User: How can a nanobody cover a site where greasy side chains lie among charged groups and exposed backbone that need polar partners? The target is a CENP-V/GFA domain-containing protein from Agaricomycetidae.

Target sequence: MSALKGQCLCGQSTVTIENGENYKDQLLCHCWDCKQTSGSAFATNVIALRKDVKIEGPSIKEFKAKVPSGNIVTRVFCGTCGSALSHFSVAFGESQAVQTGNFRDFASKPITKEIWVKDRWAGIPAVPDAIQVQIE

Starting nanobody: DVQLVESGGGLVQAGGSLGLSCAASGTLSFFYIMGWYRQAPGKQREMVATSLFNGVTNYADSAKGRFTISRDNAKNTVYLQMNSLKPEDTAVYYCNYVEIVGGDESRDYWGQGTQVTVSS

Backbone model:
């Protein structure tokens, strides 16, 4: 039983994923919301059970936005340094998307899927062998 | 559209084992959750086990240690192996397929259900 531990840039917010041995890969999301919240061409995420994820610290903030579907997407971030930590909506049910850039442990884990590839930037090639999902 | 075909239900003595299968077909997303729910007479439908597309599984407390969910992504099929069955496991078991569309929408599909009856 080992936990994956991550933190925001300033260290005030921590993210812990319990049962870390179950979380062996990650995905890229090319949707525009993920680009904007990561400040890059994509986000890297792991989909984790809510019960496995602990986000703690005094600087934690949430941003809630209604998307075209009518659902509310909640994005959790550090209010001091801006690091994106996780996001979820009712569509995620028992799970949430955790931004893996905050975890050293994910540097060695393969990217096995890319989603929203219809919005991939022209200069970013597909990850070899990853499943490509258009979301359309 | 997604279609779910369930199989494997039936009558079994307490202490016995039973395996359920659910195959998804149609216009499928690669980004989906499959699982099993059950509904006993006079009770609300409850989660039994789910499998995320990345292989992570979740179990209800009543199922832990006795039931195992597994998944064959190539066949878009989810299995529920039920061991050490008890009369209180008697219920209609429903396959559930949930796809996440656009990263923030979901579409739920349900099977017709298969009866599991555990006799004492």
């Amino acid at each position: 039983m080992s936990a994956l531990k991550g933190q925001c840039l300033c260290g005030q917010s921590t993210v812990t994923i319990e049962n870390g041995e179950n979380y062996k890969d990650q995905l890229l999301c090319h949707c525009w919301d993920c680009k904007q919240t990561s400040g890059s061409a994509f986000a890297t995420n792991v989909i984790a059970l809510r019960k496995d994820v602990k986000i703690e610290g005094p600087s934690i903030k949430e941003f809630k936005a209604k998307v075209p579907s009518g659902n509310i997407v909640t994005r959790v971030f550090c209010g001091t340094c801006g690091s994106a930590l996780s996001h979820f909506s009712v569509a995620f049910g028992e799970s949430q998307a955790v931004q893996t850039g905050n975890f050293r442990d994910f540097a060695s884990k393969p990217i096995t899927k890319e989603i929203w590839v219809k919005d991939r930037w022209a200069g970013i090639p597909a990850v070899p062998d990853a499943i490509q999902v258009q979301i359309e | 559209d997604v279609q779910l075909v369930e199989s494997g239900g039936g009558l079994v003595q307490a202490g016995g084992s039973l395996g359920l299968s659910c195959a998804a077909s149609g216009t499928l997303s690669f980004f989906y959750i499959m699982g099993w729910y059950r509904q006993a007479p006079g009770k609300q439908r409850e989660m039994v086990a789910t499998s995320l597309f990345n292989g992570v599984t979740n179990y209800a407390d009543s199922a832990k240690g006795r039931f195992t969910i597994s998944r064959d992504n190539a066949k878009n099929t989810v299995y529920l192996q039920m061991n050490s069955l008890k009369p209180e496991d008697t219920a209609v078991y429903y396959c559930n397929y949930v796809e996440i569309v656009g990263g923030d929408e979901s579409r739920d599909y349900w099977g017709q259900g298969t009866q599991v009856t555990v006799s004492s």

Model: It has to combine nonpolar packing with hydrogen bonds that replace those made to water. All structures and binding effects here are computed predictions, not laboratory measurements. Numbering runs sequentially along each chain, without an antibody scheme.

User: Binder Val56, in CDR2, rests against target Asn22, Tyr23 and Leu49. Does V56A show enhanced predicted affinity over the starting design?

Model: No, diminished. The variant has no reliable bound structure, but alanine probably leaves that patch underfilled.

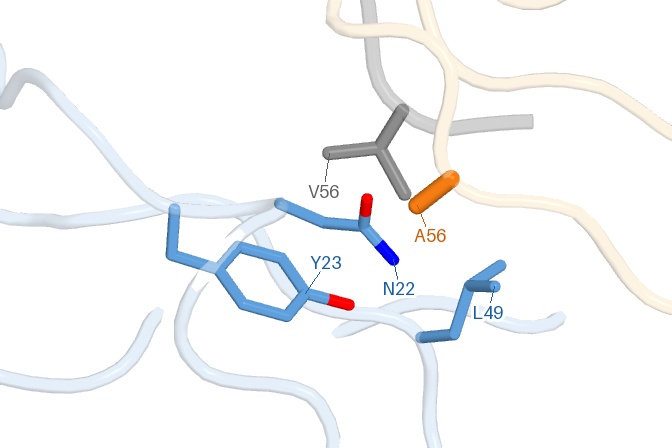
V56A beside target Asn22, Tyr23 and Leu49, with the old side chain gray, the new one orange and target residues blue. Only one of the repeated predictions is pictured each time, with dashes for its possible hydrogen bonds; the text counts only contacts that most of the models share.

User: Binder Phe53, also in CDR2, contacts target Ile47 and Lys113. True or false: F53L would favor binding.

Model: False; it is predicted to disfavor binding. No clear placement emerges. Leucine may lack the broad face that a ring offers those side chains.

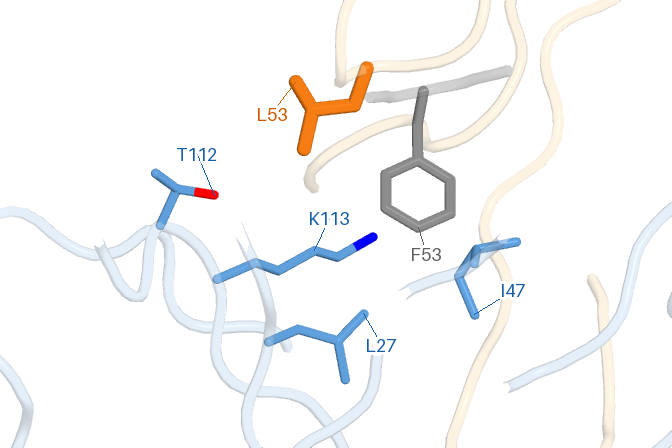
F53L near target Leu27, Ile47 and Lys113.

User: In CDR1, binder Phe30 lies on target Ile131 and Val133. Can you tell me whether F30T improves or worsens binding?

Model: Neither; it looks neutral in the prediction, so Phe30 stays. Threonine still touches target Ile131 and hydrogen-bonds to Lys113 through both side chain and backbone, perhaps offsetting the lost Val133 contact.

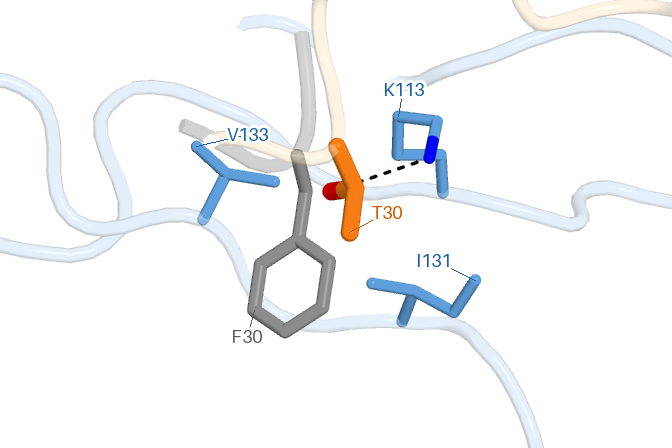
F30T with target Lys113, Ile131 and Val133.

User: Binder Leu52, in CDR2, only grazes target Ile47, Leu49, Glu94 and Ser95. Assume L52W is introduced. Is binding predicted to drop?

Model: Yes, predicted to drop. The bound arrangement becomes uncertain. Light contact need not mean spare room, and tryptophan may be too bulky.

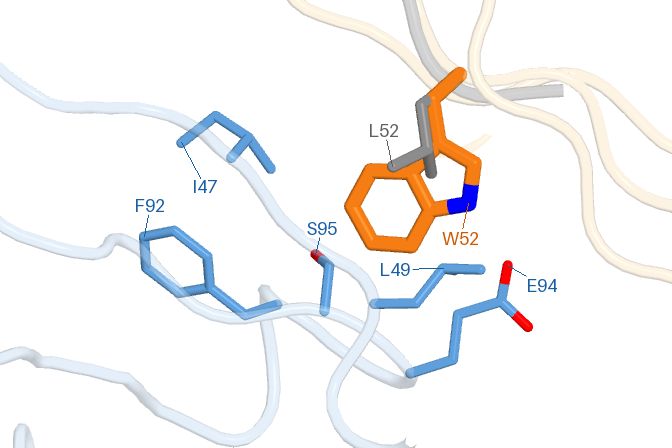
L52W, laid onto the earlier design's pose, among target Ile47, Leu49, Phe92 and Glu94.

User: Binder Phe31, in CDR1, touches target Ile47. In CDR3, Asp104 meets target Val67 and Val73 and bonds through its backbone to Asn71, while Ser106 meets target Ala91. Tighter or looser binding after F31L+D104Q+S106K?

Model: Looser, by prediction. Without a dependable structure, the loss cannot be assigned to any one change.

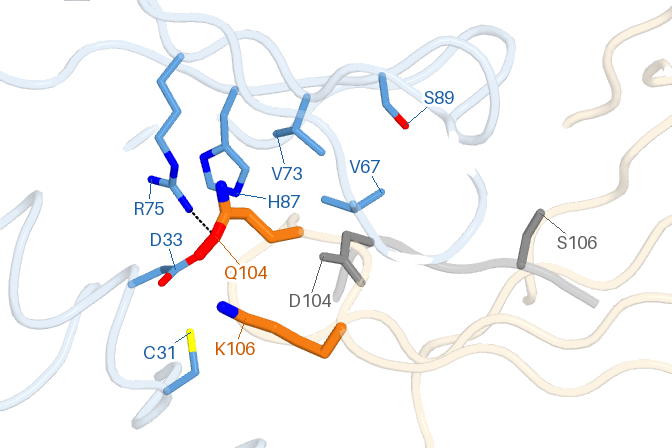
D104Q+S106K near target Val67, Val73, Arg75 and Ser89.

User: Binder Asn54, in CDR2, hydrogen-bonds to the backbone of target Ile47. I wonder whether N54L makes this a weaker binder.

Model: Yes, a weaker binder is predicted. Its contacts are unresolved, but leucine's side chain cannot make that bond, which is a plausible cause.

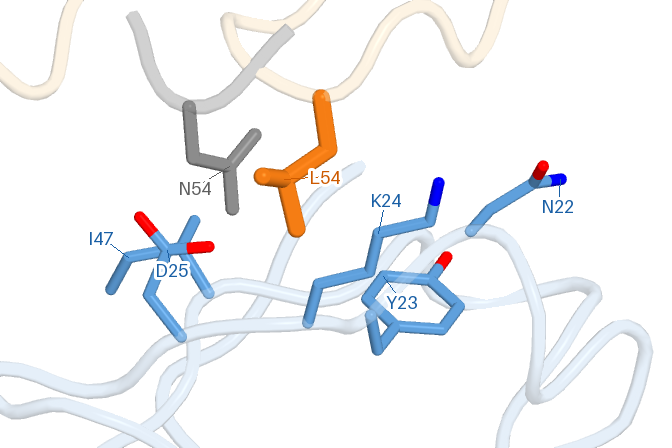
N54L near target Tyr23, Asp25 and Ile47.

User: Binder Asp104 sits against target Val67 and Val73, its backbone bonded to Asn71. Does D104I show enhanced affinity over the running best?

Model: No, predicted affinity is diminished, with no trustworthy placement. Despite the neighboring valines, this loop position may need a small polar side chain.

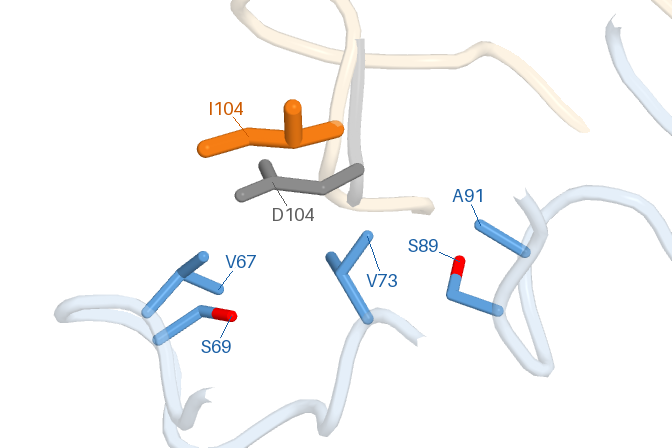
D104I beside target Val67, Ser69 and Val73.

User: Binder Glu105, in CDR3, leans on target Ser69. True or false: relative to the running best, E105S would favor binding.

Model: False; it is expected to disfavor binding. The complex is poorly defined, and that modest original contact does not explain the loss.

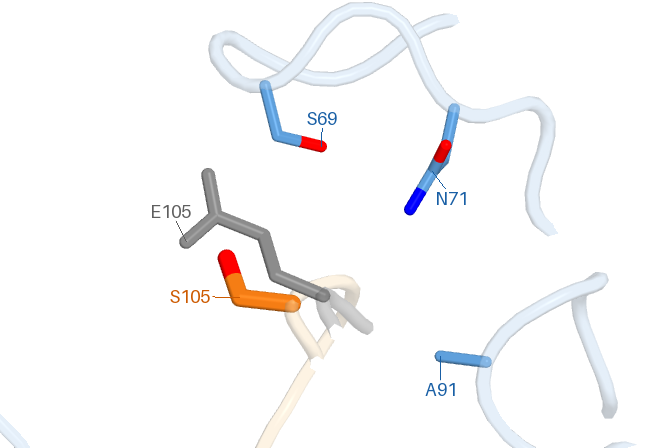
E105S near target Ser69, Asn71 and Ala91.

User: Back at binder Phe30, on target Ile131 and Val133, does F30H improve or worsen binding?

Model: It improves predicted binding and becomes the running best. Histidine keeps both contacts and adds target Lys113. Elsewhere, binder Phe31 reaches target Phe92, and the backbone of binder Gly103 bonds to target Ser89. Since threonine only breaks even, a ring that is also polar may best suit this mixed patch.

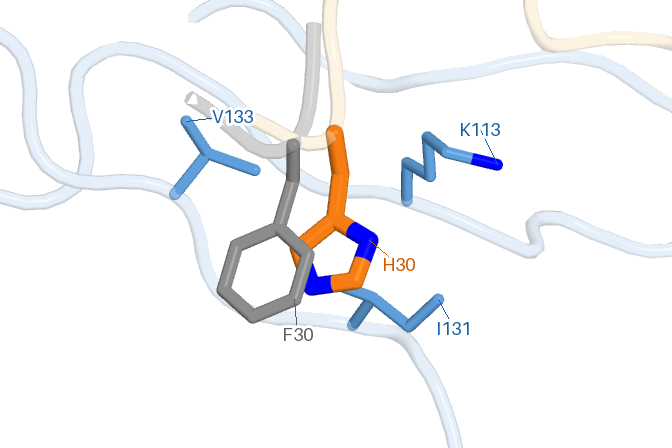
F30H with target Lys113, Ile131 and Val133.

User: Binder Gly103, in CDR3, now has that backbone bond to target Ser89. Assume G103H is added. Is binding predicted to drop?

Model: No, it's predicted to rise, and the change is kept. His103 retains the bond and settles against target Cys31 and Trp116, probably filling space that glycine leaves empty. Binder Phe31 also gains target Ile135, and binder Asp104 adds hydrogen bonds to target Ser69 and Asn71.

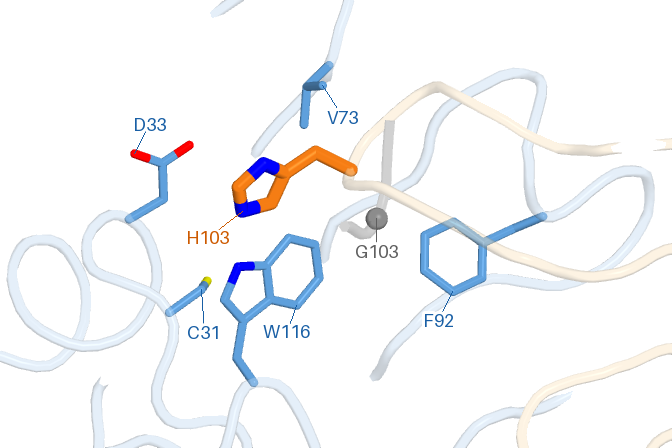
G103H near target Cys31, Phe92 and Trp116.

User: Binder Phe31 now contacts target Ile115 and Ile135, Asp104 engages target Val67, Ser69 and Asn71, and Ser106 touches target Ala91. Tighter or looser after F31Q+D104E+S106P?

Model: Far looser, the prediction says, and no credible complex forms. Glutamine may suit the isoleucines poorly, or glutamate may overshoot aspartate's bonding partners, but the effects cannot be separated.

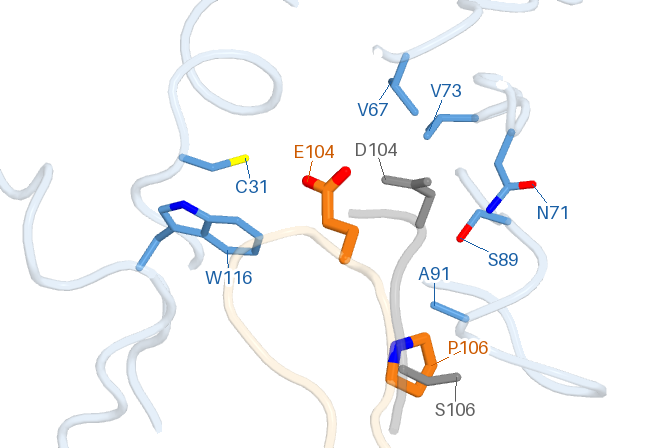
D104E+S106P, laid onto the earlier design's pose, near target Val67, Asn71 and Ala91.

User: Binder Gly102, in CDR3, just brushes target Ala91, Trp116 and Ile135. Might G102S make this a weaker binder?

Model: Not weaker; predicted stronger, in fact, so it carries forward. Serine adds only a glancing contact with target Glu136, too little to explain the gain. It may restrain a flexible loop.

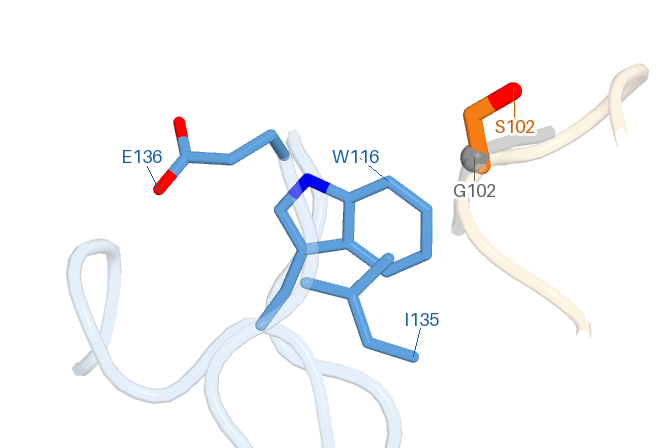
G102S near target Trp116, Ile135 and Glu136.

User: Binder Val98, in CDR3, has no consistent target contact. Does V98H show enhanced affinity over the running best?

Model: Yes, computed affinity is enhanced, and His98 stays. It hydrogen-bonds to the backbone of target Ala91, which valine's side chain cannot do, and that probably helps. Binder Ile33 gains target Glu94 and binder Ile100 gains target Ala91, although Asp104 loses packing and a hydrogen bond with target Asn71.

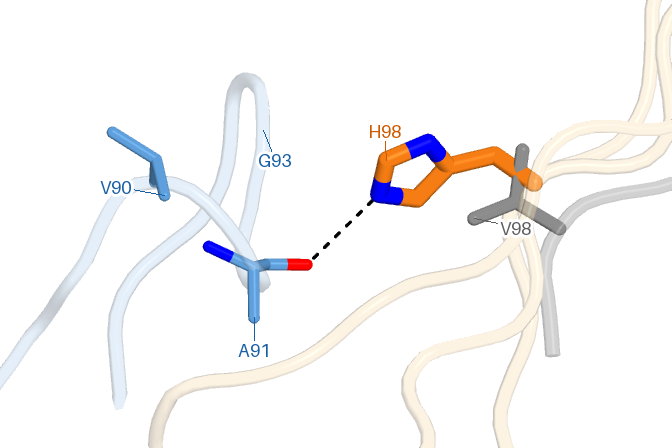
V98H beside target Val90, Ala91 and Gly93.

User: Binder Val101, in CDR3, hardly reaches target Glu136. True or false: V101S would favor binding.

Model: False; it is predicted to disfavor binding strongly and is set aside. Ser101 bonds to target Glu136 and, backbone to backbone, to Ala91, and some packing appears elsewhere. However, binder Phe53 leaves target Lys113, while binder Asn54 and Asn58 lose their bonds to target Ile47 and Lys51, respectively. The local gain may come at CDR2's expense in this version of the binder.

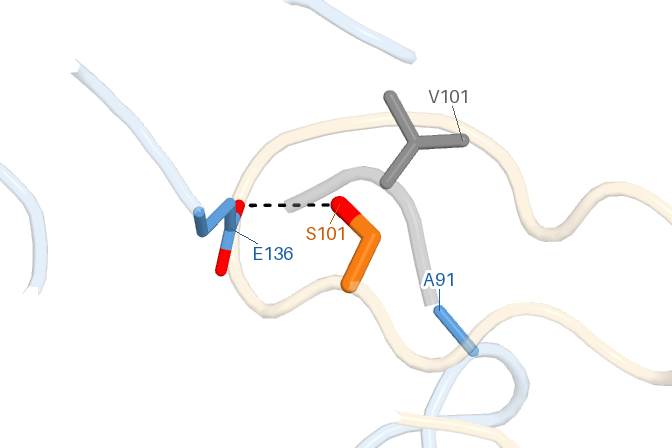
V101S with target Ala91 and Glu136.

User: In the running best, Phe31 rests on target Ile115, Val101 skims target Glu136 and Ser106 touches target Ala91. Can you tell me whether F31L+V101S+S106P improves or worsens binding?

Model: It improves predicted binding, and all three are kept. Leu31 holds target Ile115, Ser101 again bonds to target Ala91 and Glu136, and Pro106 covers target Val90 and Ala91. Binder Ser102 gains packing with target Phe92 and a backbone bond to Glu136. Binder His30 and Ile100 lose target Ile131 and Ala91, respectively, and His103 loses its bond to target Ser89.

This time the CDR2 contacts survive. Leucine, proline or both may let Ser101 bond without displacing them. Each of these changes also appears in a losing trial, so context seems to matter, and none earns the credit alone.

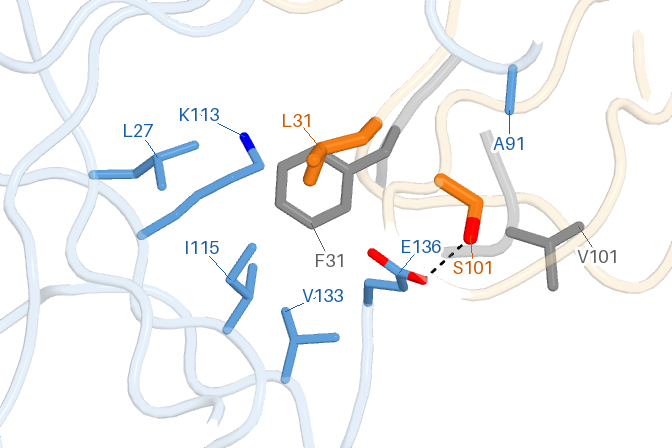
F31L+V101S near target Ala91, Ile115 and Glu136.

User: Which design is best overall?

Model: The one carrying F30H+F31L+V98H+V101S+G102S+G103H+S106P. It is predicted to bind far better than the start, with a confidently modelled interface.

Final nanobody: DVQLVESGGGLVQAGGSLGLSCAASGTLSHLYIMGWYRQAPGKQREMVATSLFNGVTNYADSAKGRFTISRDNAKNTVYLQMNSLKPEDTAVYYCNYHEISSHDEPRDYWGQGTQVTVSS

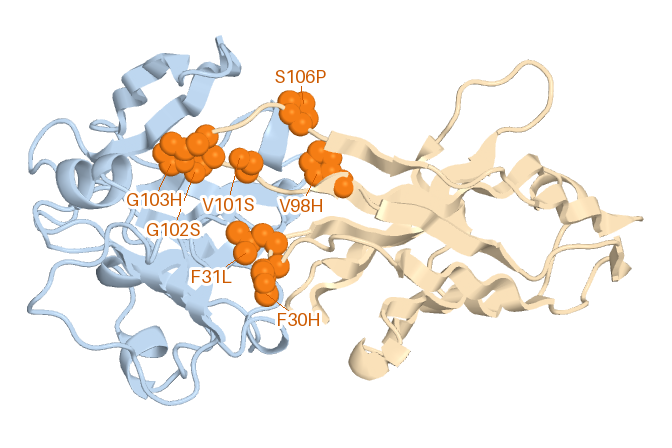
The whole final complex, with the target pale blue, the binder pale orange and side chains that differ from the start as orange spheres.

User: What does this target want from a binder?

Model: The predictions favor an intact CDR2: aromatic Phe53 against target Ile47 and Lys113, Asn54's amide on the target backbone, and medium-sized aliphatic side chains at 52 and 56 around target Leu49. Binder Thr50 and Asn58 supply hydrogen bonds to target Glu94, though neither is varied here. In CDR1, a polar ring is favored at 30, and a hydrophobic residue at 31 meets target Ile115.

In CDR3, they favor histidine at 98 for the backbone of target Ala91, serine at 102, and histidine at 103 against target Cys31 and Trp116, with Asp104 and Glu105 retained. Ser101 is favored alongside Leu31 and Pro106, but strongly disfavored without them.

They argue against shrinking binder Val56 or Glu105, putting tryptophan at 52, removing the ring at 53, or making 54 or 104 greasy. New CDR3 bonds appear worthwhile only while CDR2 keeps its hold.